# Minibinder edits against a Centruroides replication protein A subunit

Target, a replication protein A 14 kDa subunit-like protein from Centruroides (possibly a single domain): MDGYSNQTTKYRINGTLLPQYQGKNVCLLGYVIQRDPNGMSFKLKASDNQIVVIQMKEPIQDSLEGLVEVQGTVTPRNSVLCDHYIEFPTDMASNFDANLYNEAVQLMARYPNYYITF

Starting minibinder, 93 residues: EFDFDGAIKFNLVIKDPDGELHLVLVKVDGDDIEVKIVDEDDDIDEDIIIKIAKKAIKYIKAMKDKFPLETIFDDDDDDGKYFVIYKFDDDDN

Structure prediction before any mutation:
């Protein structure tokens, strides 16, 4: 198949941008602050300090903590249905500047035509 | 070219020492580095952008197998701080 014609943009967002991206594929980076005991959801503190519910398709099997990037689809309830998540190593997480990242996300949202897509 | 294997494209967000943010699109094709300053009224020095872009490319190449496709780097330099929003074209995700 023509993979290049089927590529979907994953928009890097913060919590405040969620309502504008319903139904779209997003990347949401933040800190895990709470995890439901059944492993089917957790809460992520985004770079703008908004708390976002992450819904899992499968129960989380391992510990999940620290700085995490969630890739998924924004639901009509402004949660993110997780397709994939990546845990950052502690040394990268300790150097992460959330305020600068949030400034970068907000700047990029003003120029969507310059987004790099899959 | 409909299949753009081997080329790297990323957004570079630079926070200069004065605290101003600059958005730059970087395209790397082999040894060629092309930069595009998104805001045409932006007066950031292109030599500074190229210097930072080269550092960012080095990090991306060294780290791409270890980190997510949209890897973010925060590196302090006398030219300011910067963030790299790297995306590697991968259909597995």
């Amino acid at each position: 198949m023509d993979g290049y014609s089927n590529q979907t943009t994953k928009y890097r967002i913060n919590g405040t941008l969620l309502p504008q991206y319903q139904g779209k594929n997003v990347c949401l980076l933040g800190y895990v602050i709470q995890r439901d005991p059944n492993g089917m959801s957790f809460k992520l503190k985004a770079s703008d300090n908004q708390i976002v519910v992450i819904q899992m398709k499968e129960p989380i099997q391992d510990s999940l903590e620290g700085l995490v990037e969630v890739q998924g689809t924004v639901t009509p309830r402004n949660s993110v249905l997780c397709d994939h998540y990546i845990e950052f190593p502690t040394d990268m997480a300790s150097n992460f500047d959330a305020n600068l990242y949030n400034e970068a996300v907000q700047l990029m949202a003003r120029y969507p035509n310059y987004y790099i897509t899959f | 070219e409909f299949d753009f294997d081997g080329a790297i494209k990323f957004n570079l967000v630079i926070k200069d020492p004065d605290g101003e943010l600059h958005l730059v699109l970087v395209k790397v094709d082999g040894d060629d580095i092309e930069v595009k300053i998104v805001d045409e009224d932006d007066d950031i020095d292109e030599d500074i952008i190229i210097k930072i872009a080269k550092k960012a490319i080095k990090y991306i190449k060294a780290m791409k197998d270890k980190f997510p496709l949209e890897t973010i780097f925060d590196d302090d330099d006398d030219d300011g701080k910067y963030f790299v929003i790297y995306k590697f074209d991968d259909d597995d995700n």

## The site

The binder's sheet lay across the target helix running from Leu100 to Met108. On one side were the target's Tyr111, Tyr114 and C-terminal tail; on the other, binder loops approached target Arg12, Pro89 and Met92. All structures and outcomes here came from prediction, not measurement, and real binding may differ.

Each mutant was built on and compared with the current lead, initially the starting design.

## The Pro89 loop and the central helix

The first mutant was F67Y/I72V. Binder Phe67 had rested on target Pro89 and Met92, while Ile72 had no stable contact. The pair was predicted to be harmless, and the lead stayed. Tyr67 only grazed target Ile86, Pro89 and Met92, while Val72 reached Leu100, so small losses and gains may have cancelled.

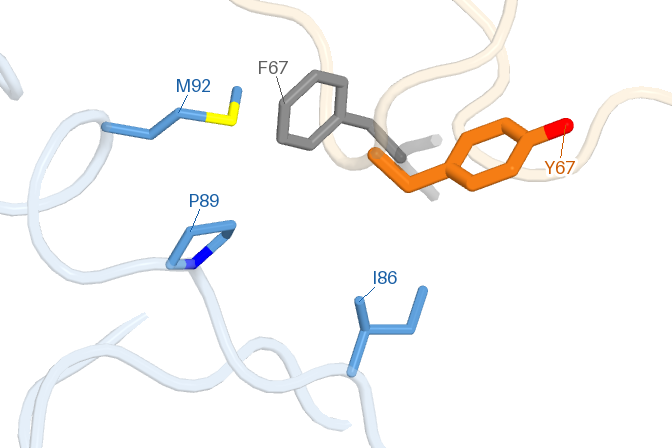
F67Y near target Ile86, Pro89 and Met92, with the old side chain gray, the new one orange and target residues blue. Each close-up shows one of several predicted models, with close polar atoms joined by dashes; only those that persist from model to model count as bonds in the text.

In L25P/I72L/K81M, only binder Leu25 had held a steady contact, with target Tyr114. This combination was computed to be unfavorable, and no reliable pose emerged. Proline lacks a backbone NH and may have disrupted the second strand, though the edits were not separated.

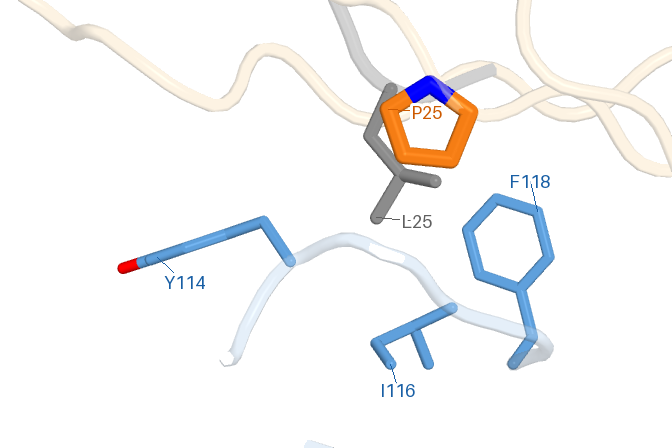
L25P near target Tyr114, Ile116 and Phe118.

K15Y/L21R replaced binder Lys15, which lay on target Leu100 and formed a salt bridge with Glu103, and Leu21, which also touched Glu103. The prediction was strongly harmful, leaving the binder's placement uncertain. Tyrosine could not keep the salt bridge, and arginine evidently did not compensate.

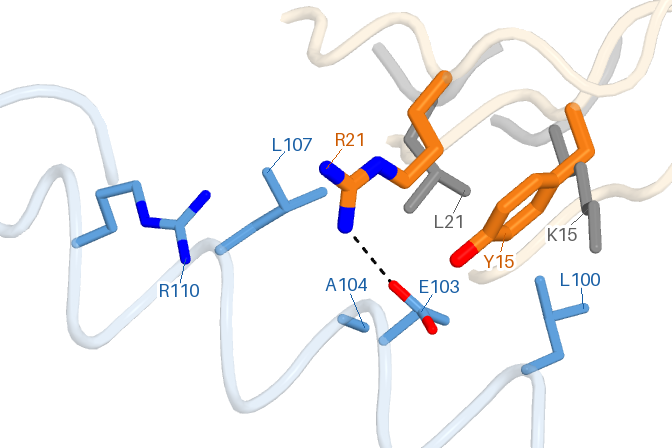
K15Y/L21R near target Leu100, Glu103 and Leu107.

L23R/E70D changed binder Leu23, seated against target Leu107, Met108 and Tyr111, and Glu70, which paired with target Arg12 near the like-charged Glu69. It was computed to be highly unfavorable, with no dependable pose. A charge in that hydrophobic patch was probably costly, and the shorter aspartate may have missed Arg12.

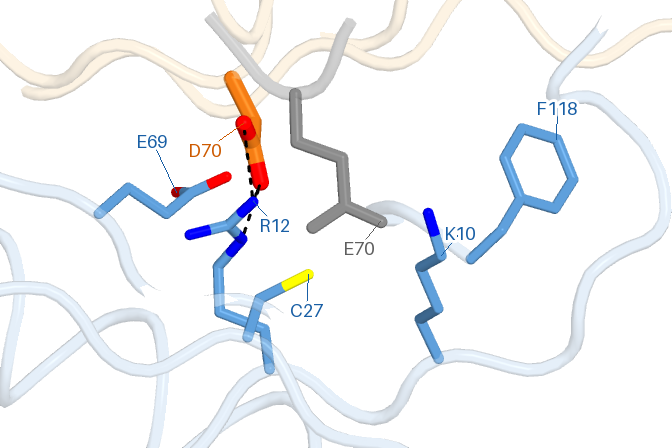
E70D near target Lys10, Arg12 and Glu69.

F2V/L23V shrank the same leucine along with binder Phe2, which had no lasting target contact. These edits were predicted to be very harmful, and the complex could not be placed with confidence. Valine may have been too short for the patch, although losing Phe2 could have affected the fold.

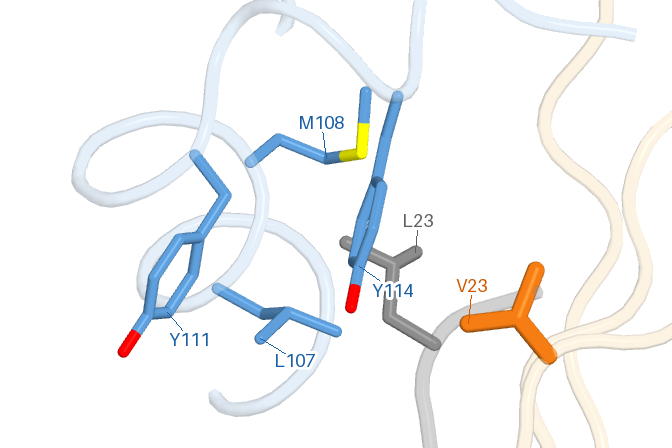
L23V near target Leu107, Met108 and Tyr111.

## The target's tail and the helix face

L25M alone altered the binder leucine on target Tyr114. It was predicted to be harmless and was not adopted. In a shifted pose, the flexible methionine kept Tyr114 and reached Phe118, without a clear benefit.

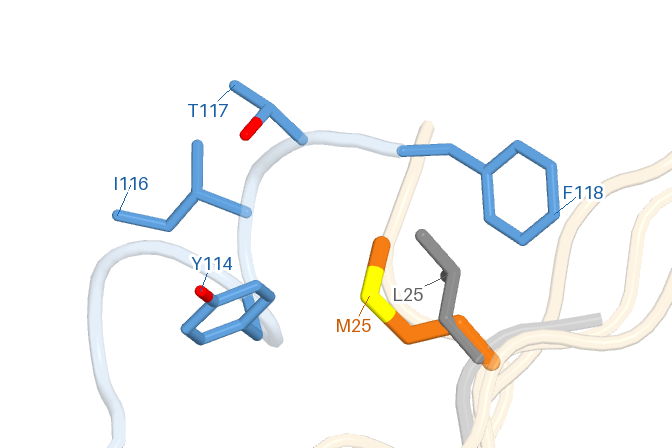
L25M near target Tyr114, Ile116 and Phe118.

F2W/K9Q/F10N involved little of the interface: binder Lys9 brushed target Ile116, and neither phenylalanine made steady contact. The computed effect was strongly unfavorable, with no trustworthy pose. The contacts did not explain this; a polar replacement for Phe10 may have weakened the binder's core.

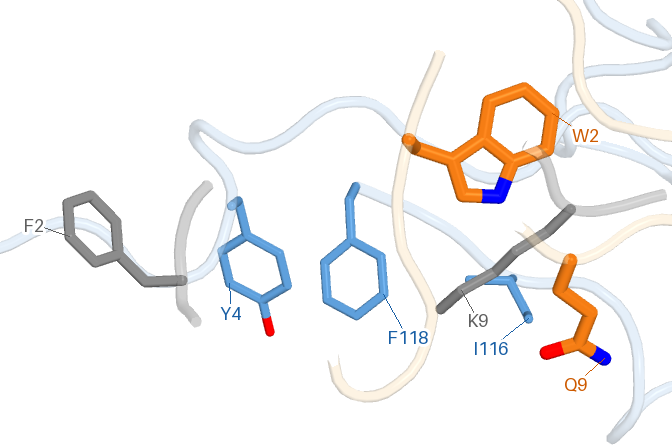
K9Q and F2W near target Tyr4, Ile116 and Phe118.

V38I/K87L/D91L changed binder Val38, on target Tyr111 and Tyr114; Lys87, on Ile116; and Asp91, which skimmed Gln7. The set was computed to be neutral, leaving the lead unchanged. Ile38 kept both tyrosines, Leu87 met target Met108, and Leu91 had no steady partner. The pose moved and binder Lys15 lost its salt bridge, perhaps offsetting the new packing.

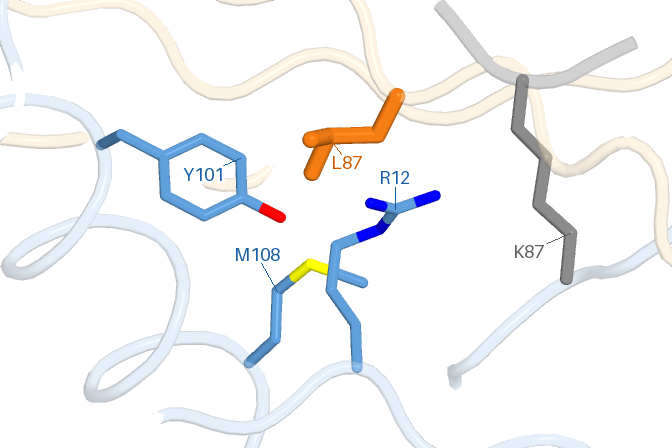
K87L near target Arg12, Tyr101 and Met108, with the old binder laid onto the new pose.

L21R/L69Q/K81G replaced binder Leu21, beside target Glu103, and two residues without stable contacts. It was predicted to be severely harmful and yielded no credible pose. Both mutants carrying Arg21 had fared poorly despite the nearby acid, but neither isolated that edit.

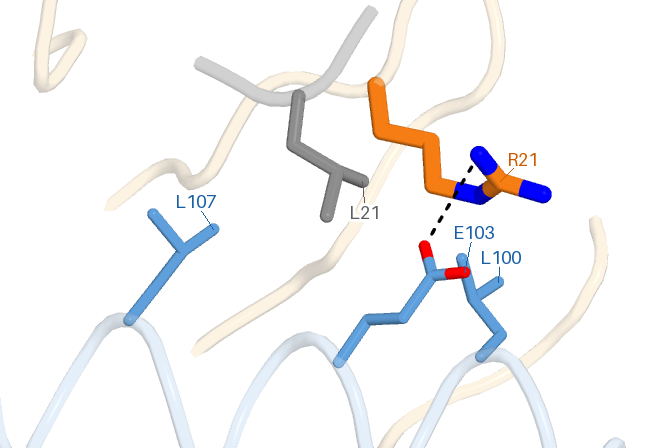
L21R near target Leu100, Glu103 and Leu107.

L25M/K27R/D74T revisited binder Leu25, on target Tyr114, together with Lys27 and Asp74, which lacked steady contacts. The mutant was computed to be favorable and became the current lead. Met25 touched target Tyr114 and Phe118, Arg27 also lay on Phe118, and Thr74 had no firm contact yet. Since L25M alone had been neutral, the gain probably needed at least one of the other edits.

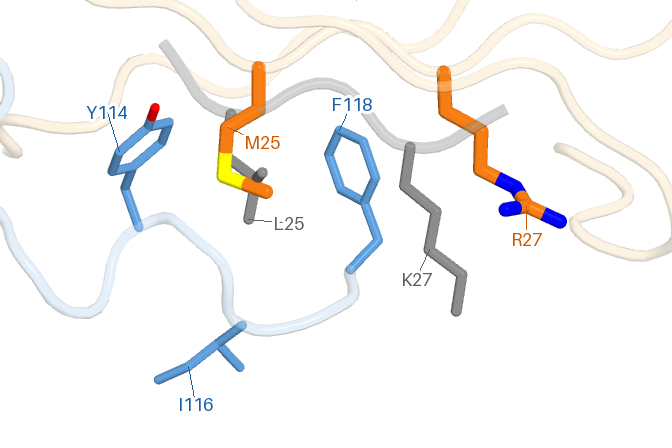
L25M/K27R near target Tyr114, Ile116 and Phe118.

F83V trimmed a binder ring that, in this lead, lay against target Phe96, Leu100 and Tyr101. The edit was predicted to be helpful and was carried forward. Val83 packed against target Leu100, Tyr101 and Ala104, while binder Thr74 now reached Phe96. The smaller, strand-friendly side chain probably let the sheet settle closer.

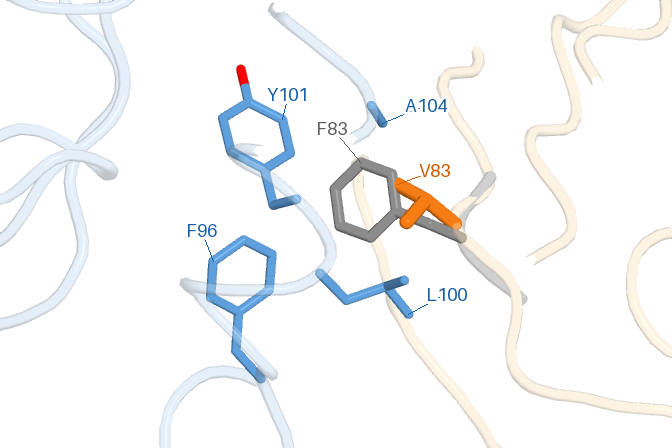
F83V near target Phe96, Leu100, Tyr101 and Ala104.

In M25K/I48L/K87P, binder Met25 had been touching target Tyr114 and Thr117, while Ile48 and Lys87 had no regular partners. The result was computed to be unfavorable. Lys25 hydrogen-bonded to the backbone of target Tyr114 and Ile116 and touched Phe118, but the pose shifted, and binder Val38, Phe67 and Glu70 each lost some packing. Those losses may have outweighed the new bonds, and proline may have distorted the fifth strand.

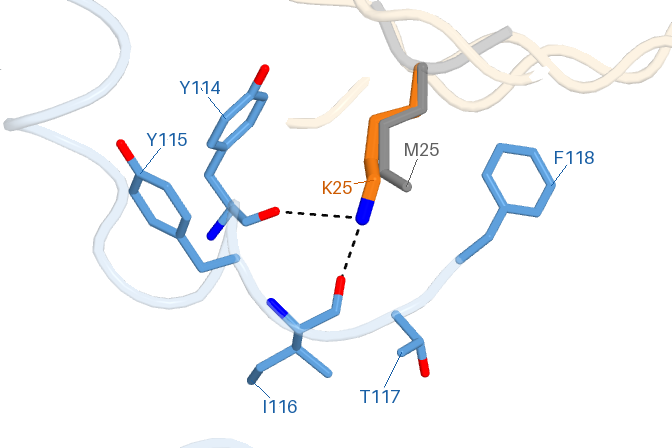
M25K near target Tyr114, Ile116 and Phe118.

## Around target Phe96, Arg12 and Met108

L23V/L69N/T74M changed binder Leu23, on target Leu107, Met108 and Tyr111; Leu69, now on Ile86; and Thr74, which hydrogen-bonded to the Asn95 and Asp97 backbone and packed against Phe96, Asp97 and Leu100. It was predicted to be markedly harmful. Val23 retained only Leu107, Asn69 merely grazed target Lys10 and Gln71, and Met74 added Tyr101 but lost the hydrogen bonds. Any of these losses could have contributed.

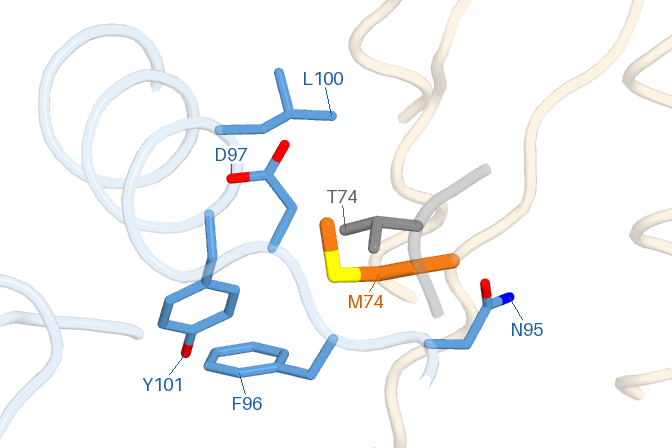
T74M near target Asn95, Phe96, Asp97, Leu100 and Tyr101.

K36M/E70D/V83P replaced binder Lys36, on target Tyr114; Glu70, which engaged Arg12, Gln71 and Ile86; and Val83, on Leu100, Tyr101 and Ala104. The combination was computed to be very unfavorable. The pose shifted, none of the new residues held a contact, and binder Lys15 lost its salt bridge. Proline in the strand facing the helix was a plausible cause, though not an isolated one.

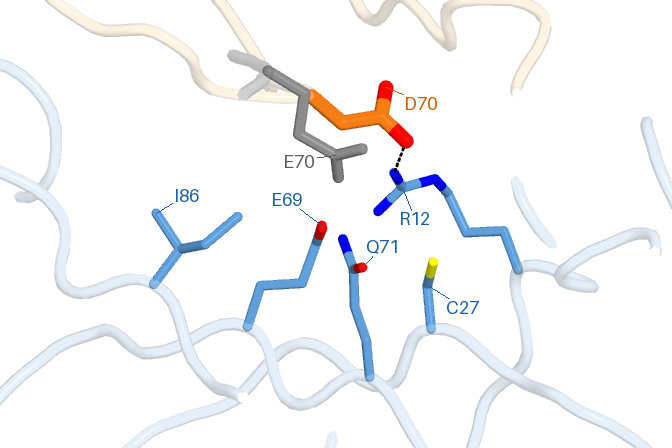
E70D near target Arg12, Glu69, Gln71 and Ile86.

N11I changed a binder asparagine that touched target Met108 and Ile116 and hydrogen-bonded to the Ile116 backbone. The prediction was harmless, and the lead stood. Ile11 kept only Met108, where a better hydrophobic match may have balanced the lost bond.

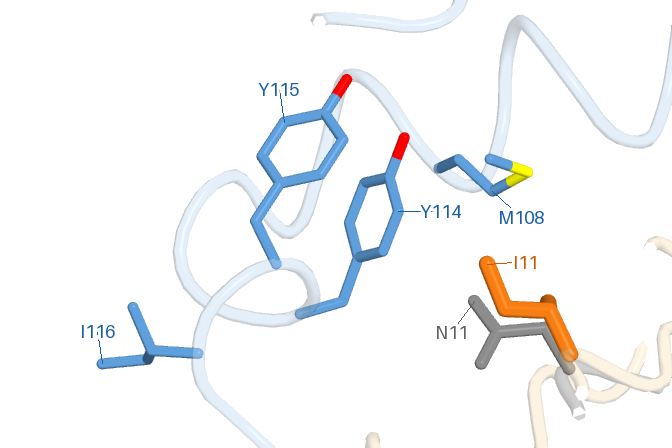
N11I near target Met108, Tyr114 and Ile116.

N11I/V35Y/E70I combined that edit with changes to binder Val35, which had no steady contact, and Glu70, still paired with target Arg12 and close to Glu69. Predicted to be helpful, it became the current lead. Ile11 touched target Met108 and Tyr114, Tyr35 stayed off the interface, and Ile70 packed against Phe88, Pro89 and Met92. Trading a salt bridge beside a like charge for hydrophobic packing was a likely reason, although E70I was never tested alone.

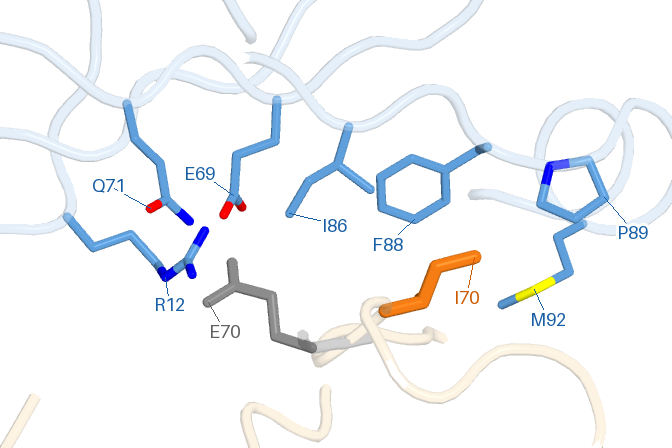
E70I near target Arg12, Glu69, Phe88, Pro89 and Met92.

## Target Glu103 and the Pro89 loop

L21Y put a ring in place of the binder leucine against target Glu103. It was computed to be neutral and was not kept. Tyr21 preserved that contact, while binder Lys15 lost its salt bridge to Glu103, suggesting that the bridge was not essential in this lead.

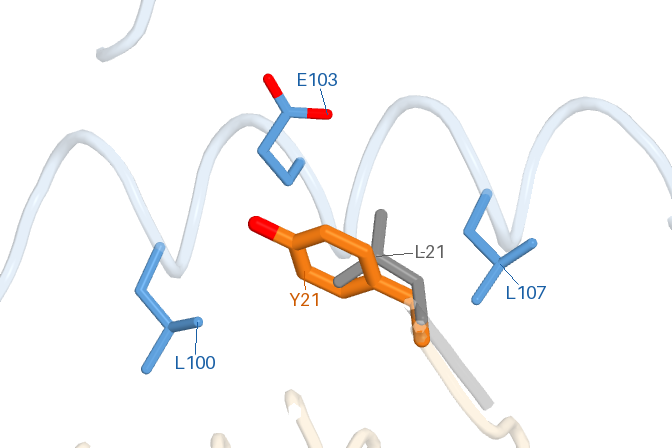
L21Y near target Leu100, Glu103 and Leu107.

F67Y/I72V was then repeated on the current lead. Binder Phe67 lay on target Pro89 and Met92, and Ile72 now touched Arg12, Phe96 and Tyr101. This time the pair was computed to be favorable and was adopted. Tyr67 held Pro89 and Met92, while Val72 kept Arg12 and Tyr101 and exchanged Phe96 for Phe88. The intervening edits had probably repositioned this loop, so that the same pair fitted differently.

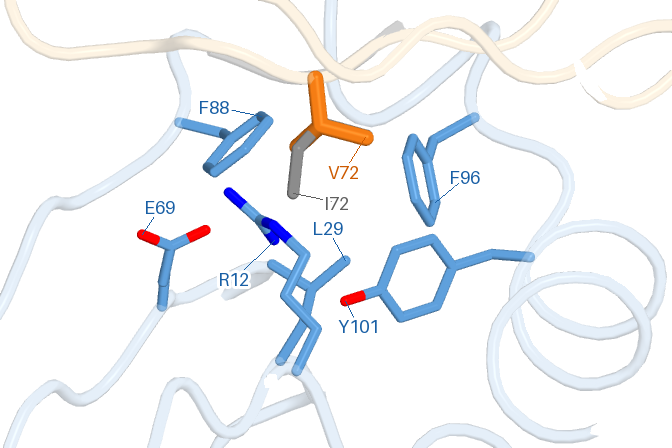
I72V near target Arg12, Phe88, Phe96 and Tyr101.

## The whole interface

That mutant was the best overall, predicted to be far more favorable than the start, with a confidently modelled interface. It carried N11I/L25M/K27R/V35Y/F67Y/E70I/I72V/D74T/F83V.

Final sequence: EFDFDGAIKFILVIKDPDGELHLVMVRVDGDDIEYKIVDEDDDIDEDIIIKIAKKAIKYIKAMKDKYPLITVFTDDDDDGKYVVIYKFDDDDN

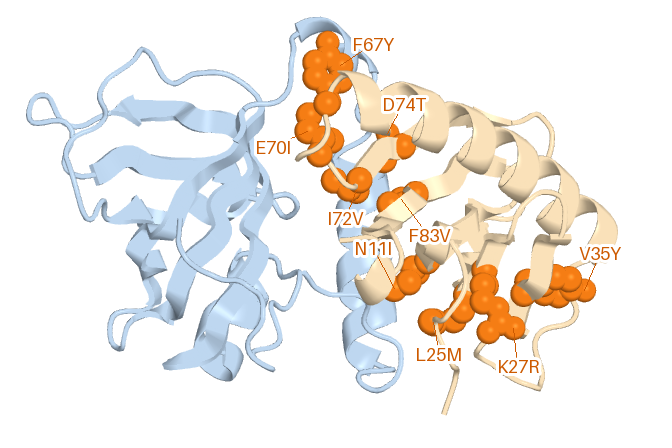
The final complex, with the target pale blue, the binder pale orange and side chains that differ from the start as orange spheres.

The predictions favored a mostly hydrophobic sheet over the target helix. Binder Leu23 covered target Leu107 and Tyr111, Val13 and Val83 met Ala104, and Ile11 and Ile85 met Met108. The clearest single lesson was valine rather than phenylalanine at binder position 83. Toward the tail, leucine or methionine at binder position 25 suited target Tyr114.

On the other side, the favored design placed binder Tyr67, Ile70 and Val72 on the target's Phe88, Pro89 and Met92 patch. Its polar contacts came from binder Thr71 to target Arg12, Thr74 to the Asn95 and Asp97 backbone, and Lys15 to Glu103.

The predictions argued against proline in the binder's strands, valine or arginine at position 23, arginine at 21, aspartate at 70, and replacing Phe2. Each appeared only alongside other edits, so these remained cautions rather than isolated effects.